# Substitutions in a minibinder against a DUF465 domain-containing protein

Target, a DUF465 domain-containing protein from Rhodobacterales: MTSSARLKPFSIEARLATLQKRHRELEDRIASERQRPAPCSVALQKLKRRKLGVKDEMVHFDGVLRTLDIQPDTQPRA

Starting minibinder: DEEEEEEDALEDAAYRKLRRFTRRLRRIKANGGPSRRDIRRLRRMARRIIIDIPRTFGNEEIKKSVERLARKFLRSLLKR

Predicted complex (target, then binder):
């Protein structure tokens, strides 16, 4: 099949980029809820839990790269 | 919208399996290297990532990524 449809890359680096975007979006949504005249505490708690989960995953995958000494195959040596 | 949310959920599930795999790798390295049981466990976990993956990623991309992690893990152990 000569699929020209783009398949998403599956890698730690690609995942971290997605997580960073989600983290910013959650920060924006939390700020918006707090600015409402009557912020919903249940909604805020839900958003904060999601943000914490995203951060945990980011910390995990950053740690994998550092702990396993993972380097690209074309590692430059200076 | 609904397609985007469904795709995100499938992506999250795939990376949840990868997180379990990499968490196991980090623990094995911290404990001084793989036993034969560790190797069997890692092989089983890697197979589940490859087989149960959403079609949006393509089997070859996933296989390549898992193999790269396993190869780099082994090199990391041999350095020590």
């Amino acid at each position: 099949m000569t699929s020209s449809a783009r398949l998403k890359p599956f890698s730690i680096e690609a995942r971290l980029a997605t997580l960073q975007k989600r983290h910013r979006e959650l920060e924006d949504r939390i700020a918006s809820e707090r600015q409402r005249p009557a912020p919903c505490s249940v909604a805020l708690q839900k958003l904060k839990r999601r943000k914490l989960g995203v951060k945990d995953e980011m910390v995990h995958f950053d740690g994998v790269l550092r702990t396993l000494d993972i380097q690209p195959d074309t590692q430059p040596r200076a | 919208d609904e397609e985007e949310e469904e795709e995100d959920a499938l992506e999250d599930a795939a990376y949840r399996k990868l997180r379990r795999f990499t968490r196991r790798l980090r623990r094995i390295k911290a404990n001084g290297g793989p036993s034969r049981r560790d190797i069997r466990r890692l092989r089983r976990m890697a197979r589940r990532i490859i087989i149960d993956i959403p079609r949006t990623f393509g089997n070859e991309e996933i296989k390549k990524s898992v193999e790269r992690l396993a190869r780099k893990f082994l090199r990391s152990l041999l350095k020590r």

All structures and outcomes described here are computed predictions, and none has been measured.

## A14→V and F57→Y

Substituting A14→V and F57→Y leaves predicted binding about the same. In binder helix 1, V14 packs against target F10, which alanine only grazes. In helix 2, Y57 rests on target L7, giving up the phenylalanine's contacts with target K8, P9 and F10. A gain and a loss may offset each other, and the starting design remains the baseline.

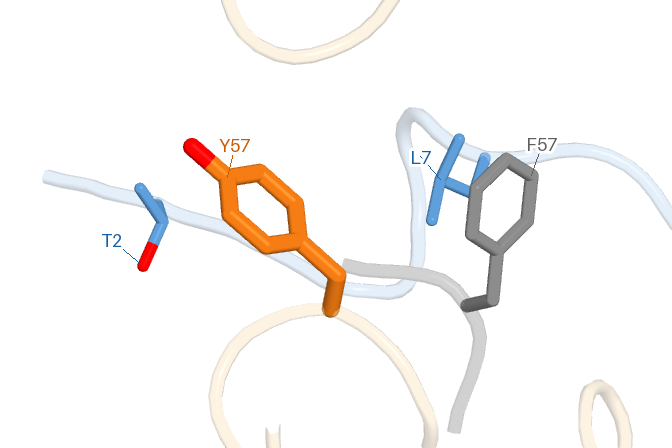
F57→Y near target T2 and L7, with the old binder laid onto the new pose (old side chain gray, new one orange, target residues blue). Dashes in these pictures mark polar contacts in a single prediction; the text follows the consensus of the predictions, so the two can differ.

## A14→K and R23→K

With A14→K and R23→K in helix 1, predicted affinity falls sharply. In the baseline, these positions only brush target F10 and H60, respectively. The mutant cannot be placed reliably, so its contacts are unknown. A charged lysine may be poorly suited to the space beside the target's F10 ring, but neither substitution is tested alone.

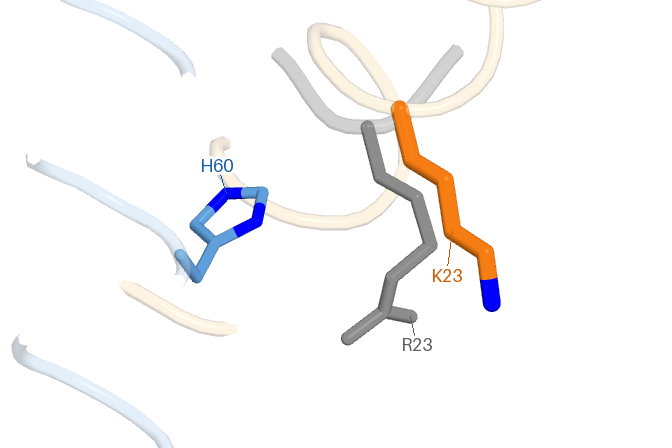
Binder R23→K, shown with target H60.

## R26→L and L69→Y

The mutant carrying R26→L and L69→Y comes out ahead in the prediction and becomes the baseline. In helix 3, Y69 keeps leucine's packing against target I12, extends it to S11 and I70, and hydrogen-bonds to the I12 backbone. In helix 1, L26 retains target T67 but loses arginine's contacts with G63 and V64. Tyrosine's combination of a broad ring and a polar hydroxyl plausibly helps, although the two substitutions cannot be separated.

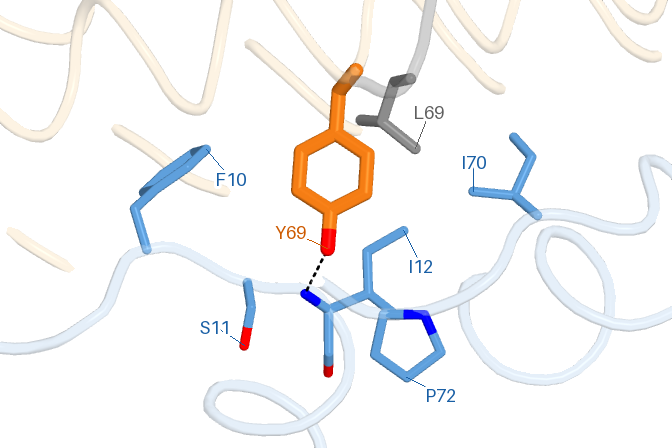
Binder L69→Y among target F10, S11, I12, I70 and P72.

## E61→Y and F73→I

Together, E61→Y and F73→I in helix 3 are predicted to weaken binding. Binder Y61 packs against target L7, which glutamate scarcely reaches. However, where binder F73 lies against target V64 and L68, I73 only skims L68 and I70. Binder I62 also loses target F10. The lost hydrophobic packing appears to outweigh the new contact.

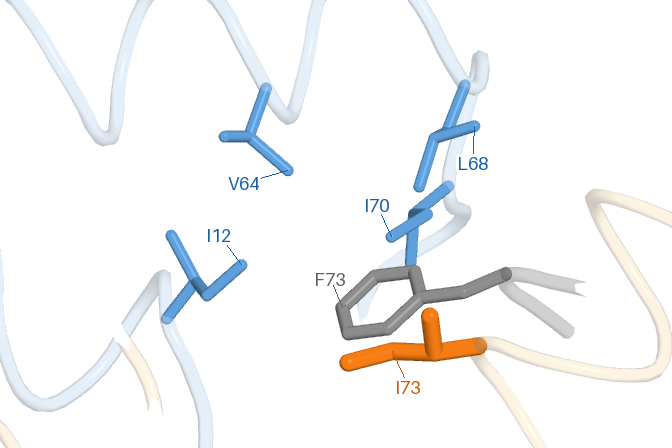
Binder F73→I with target I12, V64, L68 and I70.

## D8→I and L26→Q

The modelled interaction is essentially unchanged by D8→I and L26→Q, and neither is kept. Isoleucine removes the salt bridge from binder D8 to target R22. Binder Q26 retains target T67, adds V64 and hydrogen-bonds to the G63 backbone. Either these changes in helix 1 compensate for each other, or neither matters much.

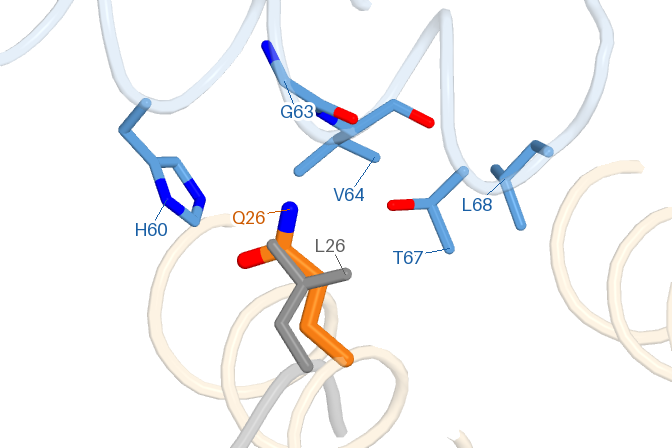
Binder L26→Q beside target H60, G63, V64, T67 and L68.

## D12→I and L18→F

Predicted affinity holds roughly steady with D12→I and L18→F, so the baseline stays. Binder D12 forms salt bridges with target R15 and R22, whereas isoleucine barely reaches R15. Farther along helix 1, F18 keeps leucine's packing with target F10 and F61 and adds target I12. The larger hydrophobic surface may make up for the lost charge pairing.

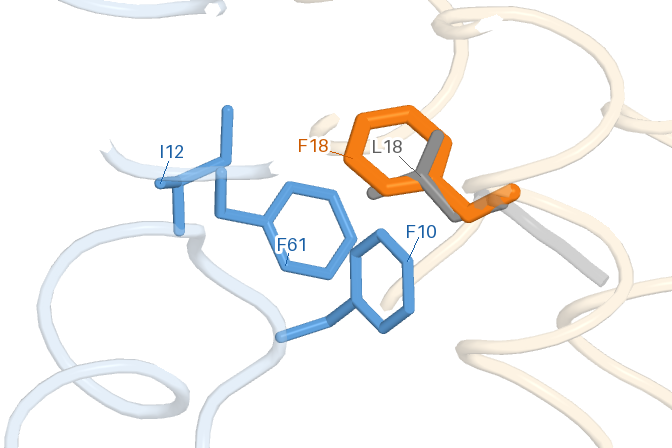
Binder L18→F with target F10, I12 and F61.

## L18→I, I62→M, R68→Q and F73→Y

Combining L18→I, I62→M, R68→Q and F73→Y makes predicted binding much weaker. Binder I18 still meets target F10 and F61, binder M62 still meets F10, and position 68 has no steady contact before or after. Binder Y73 keeps target L68 but exchanges V64 for I12 and I70. The binder shifts, and its Y69 loses the hydrogen bond to the target I12 backbone. Altered side-chain shapes may disturb the fit, but no single substitution can be blamed.

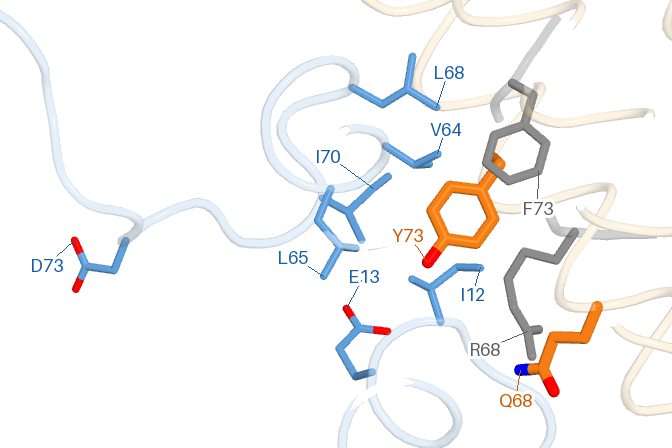
Binder F73→Y and R68→Q, with target residues including I12, V64, L68 and I70.

## Y15→H and R68→L

The mutant with Y15→H and R68→L comes out behind in the prediction. In helix 1, H15 preserves the packing against target F10 and R15 but lacks tyrosine's hydrogen bond to the target S11 backbone. Binder position 68 again makes no lasting contact. Histidine's shorter reach is therefore the likelier cause.

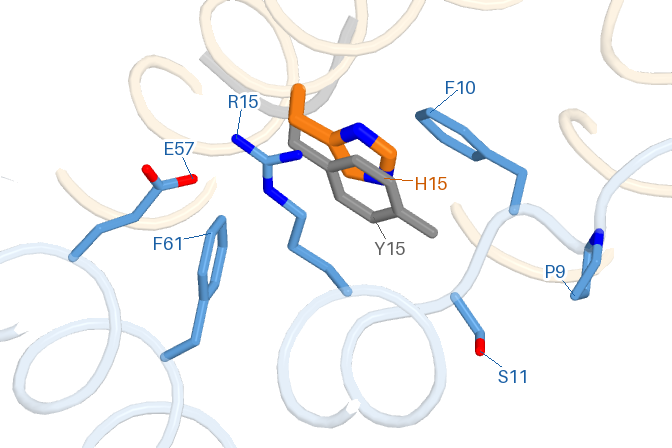
Binder Y15→H, with target residues including F10, S11 and R15.

## E11→I, Y15→M, K29→R and E60→D

The modelled interaction gets far weaker with E11→I, Y15→M, K29→R and E60→D, and no dependable binding geometry emerges. In the baseline, binder E11 forms salt bridges with target K8 and R15, while binder Y15 packs against target F10 and R15 and bonds to the S11 backbone. Isoleucine lacks the charge, and methionine the ring and hydroxyl. These losses seem more consequential than the conservative changes at binder K29, which rests on target T67, and binder E60, which has no steady partner.

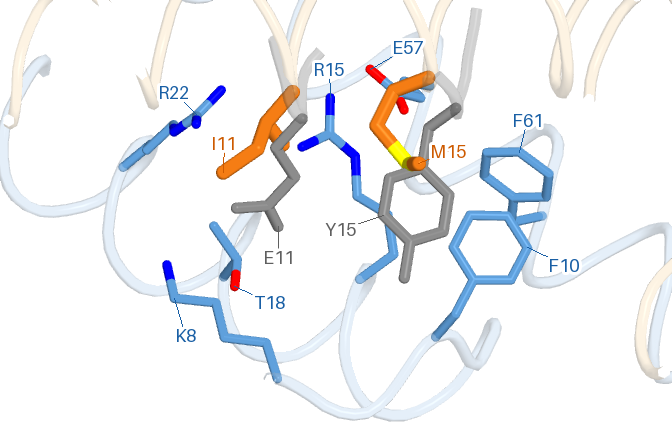
Binder Y15→M and E11→I, laid onto the baseline pose, near target K8, F10 and R15.

## N59→D and K72→D

Predicted binding is probably weaker with N59→D and K72→D. Binder N59, in a loop, lightly touches target L7, and binder K72, in helix 3, brushes target I70 and Q71. Neither aspartate maintains a contact. Such marginal interactions offer little explanation, and the mutant is not carried forward.

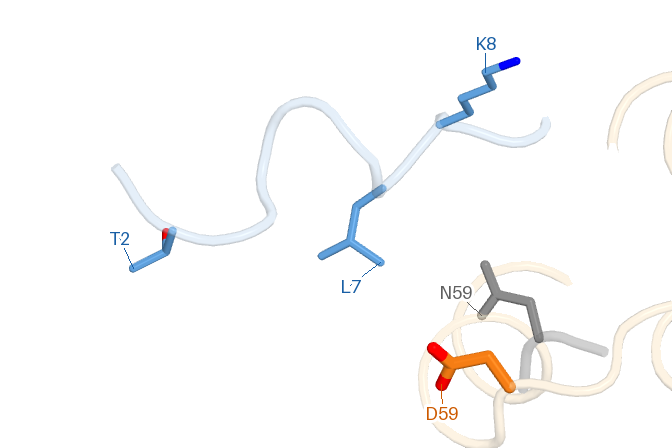
Binder N59→D with target T2, L7 and K8.

## Y15→R and N59→S

Introducing Y15→R and N59→S puts the mutant far behind in the prediction, with no reliable placement on the target. Binder N59 has only a glancing contact with target L7 to lose. At position 15, arginine removes the ring that lies against target F10 and would bring a positive charge near target R15, which could account for the decline.

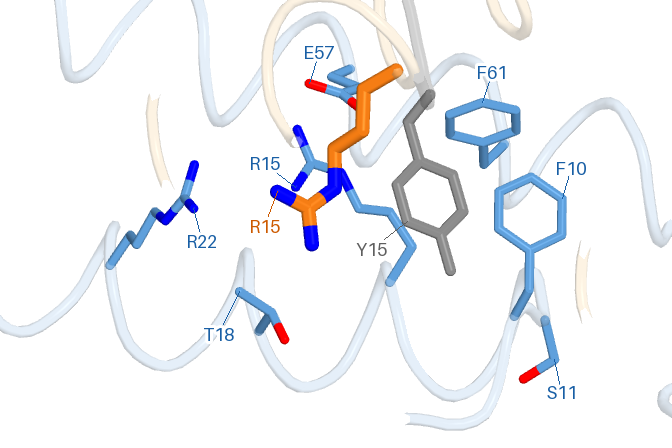
Binder Y15→R, laid onto the baseline pose, with target residues including F10, S11 and R15.

## D8→E, I62→L, S65→G and R68→A

Predicted affinity falls steeply with D8→E, I62→L, S65→G and R68→A. Binder S65 packs against target F10 and hydrogen-bonds to its backbone, whereas glycine hardly touches it and may also destabilize helix 3. Binder E8 fails to keep aspartate's salt bridge to target R22. Binder L62 still contacts target F10, and position 68 remains uninvolved. Loss of the serine is a plausible contributor, though it is not isolated.

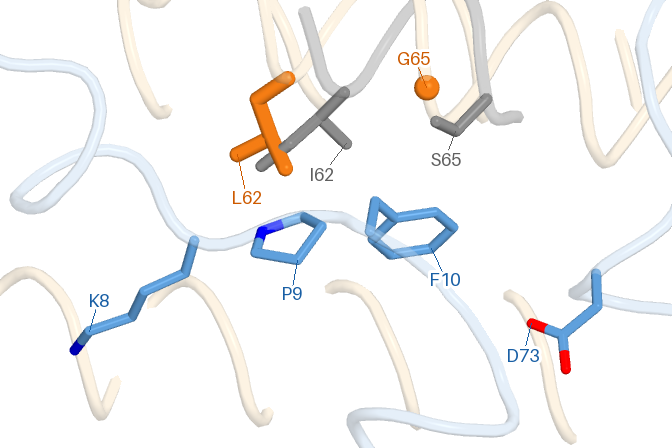
Binder I62→L and S65→G with target K8, P9, F10 and D73.

## R19→I, R23→A, R68→I and F73→I

The set R19→I, R23→A, R68→I and F73→I is predicted to weaken binding greatly, leaving the mutant's position unresolved. In the baseline, binder R19 lies along target E57, H60 and F61, binder R23 meets target H60, and binder F73 covers target V64 and L68. Binder R68 has no stable partner. Shrinking the contacting side chains together may leave too little surface against this helical part of the target.

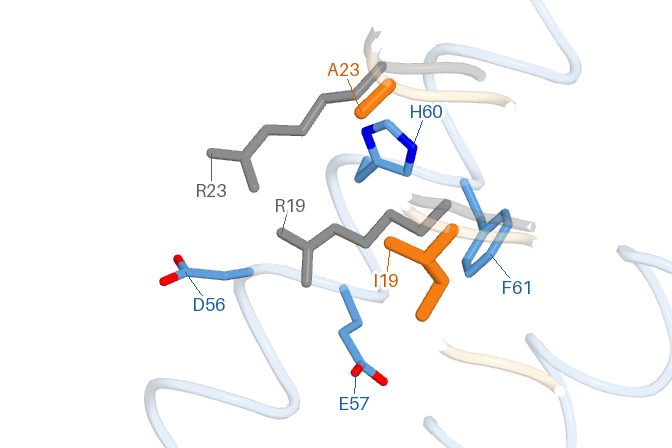
Binder R19→I and R23→A with target D56, E57, H60 and F61.

## T22→V and R23→H

With T22→V and R23→H in helix 1, the modelled interaction gets weaker. Valine resembles threonine in shape and keeps the packing against target V64, but it has no hydroxyl to bond with target H60. Binder H23 also loses arginine's contact with H60. Elsewhere, binder I49 gains target F10, while binder R19 loses target E57. Reduced engagement around target H60 is a reasonable explanation.

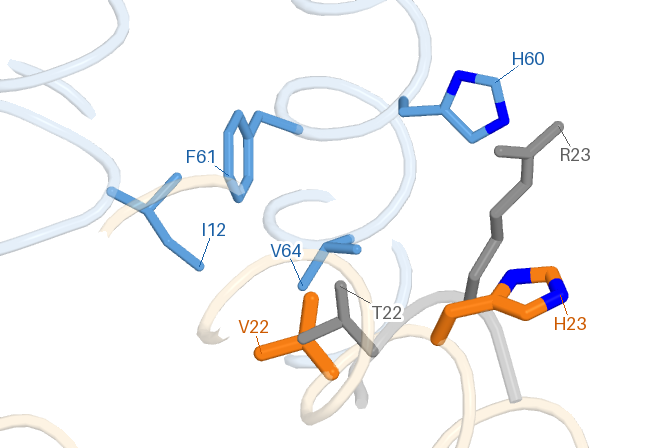
Binder T22→V and R23→H with target I12, H60, F61 and V64.

## R19→M, R23→K, R68→A and F73→L

Predicted binding is weaker for the mutant bearing R19→M, R23→K, R68→A and F73→L. Binder M19 retains target E57, H60 and F61, binder K23 retains H60, and position 68 stays out of steady contact. Binder L73, however, trades target V64 and L68 for I70, and binder I62 loses target F10. The resemblance to the first F73→I mutant suggests that phenylalanine helps to seat helix 3.

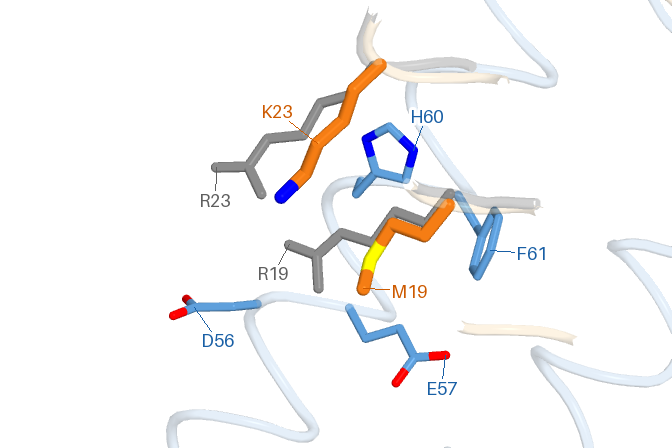
Binder R19→M and R23→K with target D56, E57, H60 and F61.

## R19→Y, R44→A, K72→S and S76→V

With R19→Y, R44→A, K72→S and S76→V, predicted affinity rises, and all four enter the baseline. In helix 3, V76 packs against target T67 and L68, where serine has no steady contact. Binder Y19 meets target E57, H60 and F61, as arginine does, but with an aromatic ring. Binder S72 grazes target L68 instead of I70 and Q71, and position 44 in helix 2 remains unengaged. Added hydrophobic packing at 76, and perhaps a better fit at 19, could explain the gain.

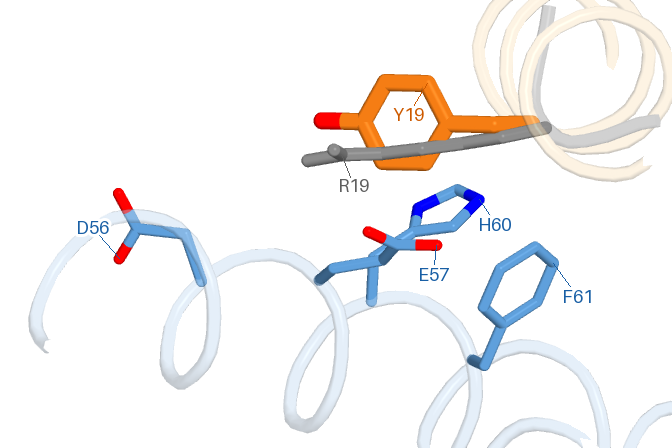
Binder R19→Y with target D56, E57, H60 and F61.

## R23→T and I62→L

The pair R23→T and I62→L comes out behind the new baseline in the prediction. Binder position 23 only brushes target H60 with either side chain, and leucine packs against target F10 as isoleucine does. The contacts do not explain this result.

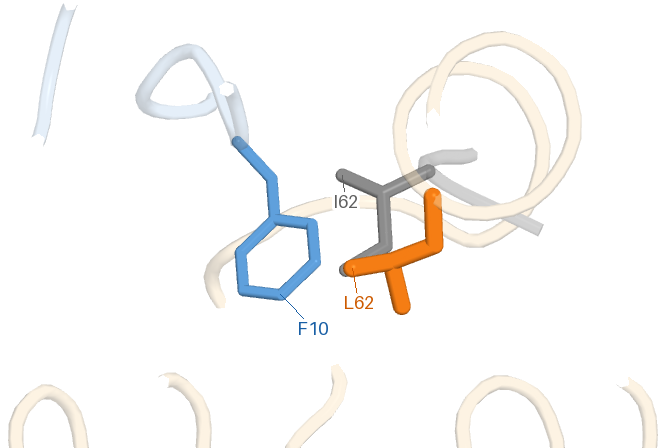
Binder I62→L beside target F10.

## The design with R19→Y, R26→L, R44→A, L69→Y, K72→S and S76→V

The best design overall carries these six substitutions. Its predicted binding is much stronger than that of the starting design, and its interface is modelled with confidence.

Final sequence: DEEEEEEDALEDAAYRKLYRFTRRLLRIKANGGPSRRDIRRLRAMARRIIIDIPRTFGNEEIKKSVERYARSFLRVLLKR

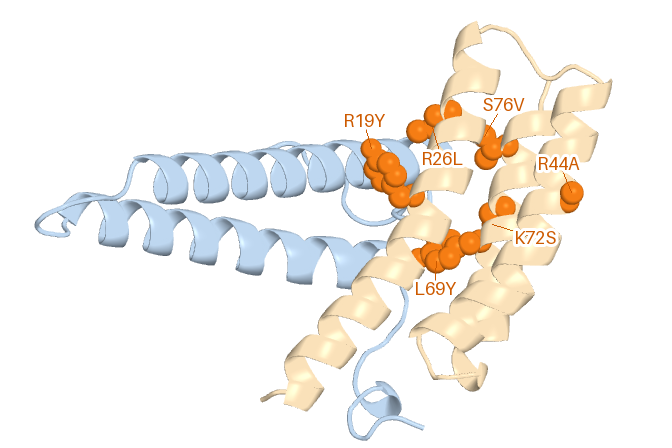
The final complex, with the target pale blue, the binder pale orange and side chains that differ from the start as orange spheres.

The predictions favor a binder that surrounds the target's loop residue F10 with hydrophobic side chains, here Y15, L18, I53, F57, I62 and V66. Tyrosines suit binder positions 15 and 69, where they combine packing with hydrogen bonds to the backbone of target S11 and I12. Acidic residues at binder positions 11 and 12 complement target K8, R15 and R22, although D12 can be lost at little predicted cost when L18→F accompanies it.

Along the target's helical surface from E57 to L68, the favored binder offers a large side chain such as tyrosine at 19, a threonine at 22 that bonds to target H60, phenylalanine at 73 and a small hydrophobic residue at 76. Binder L26 and K29 rest on target T67, and position 26 appears to accept glutamine too.

The predictions argue against replacing binder Y15 or F73, or removing the hydroxyl at 22 or 65. Every mutant altering binder R23 or I62 also falls behind, even when the change is conservative. Because all substitutions are made in combination, these preferences at individual positions remain inferences.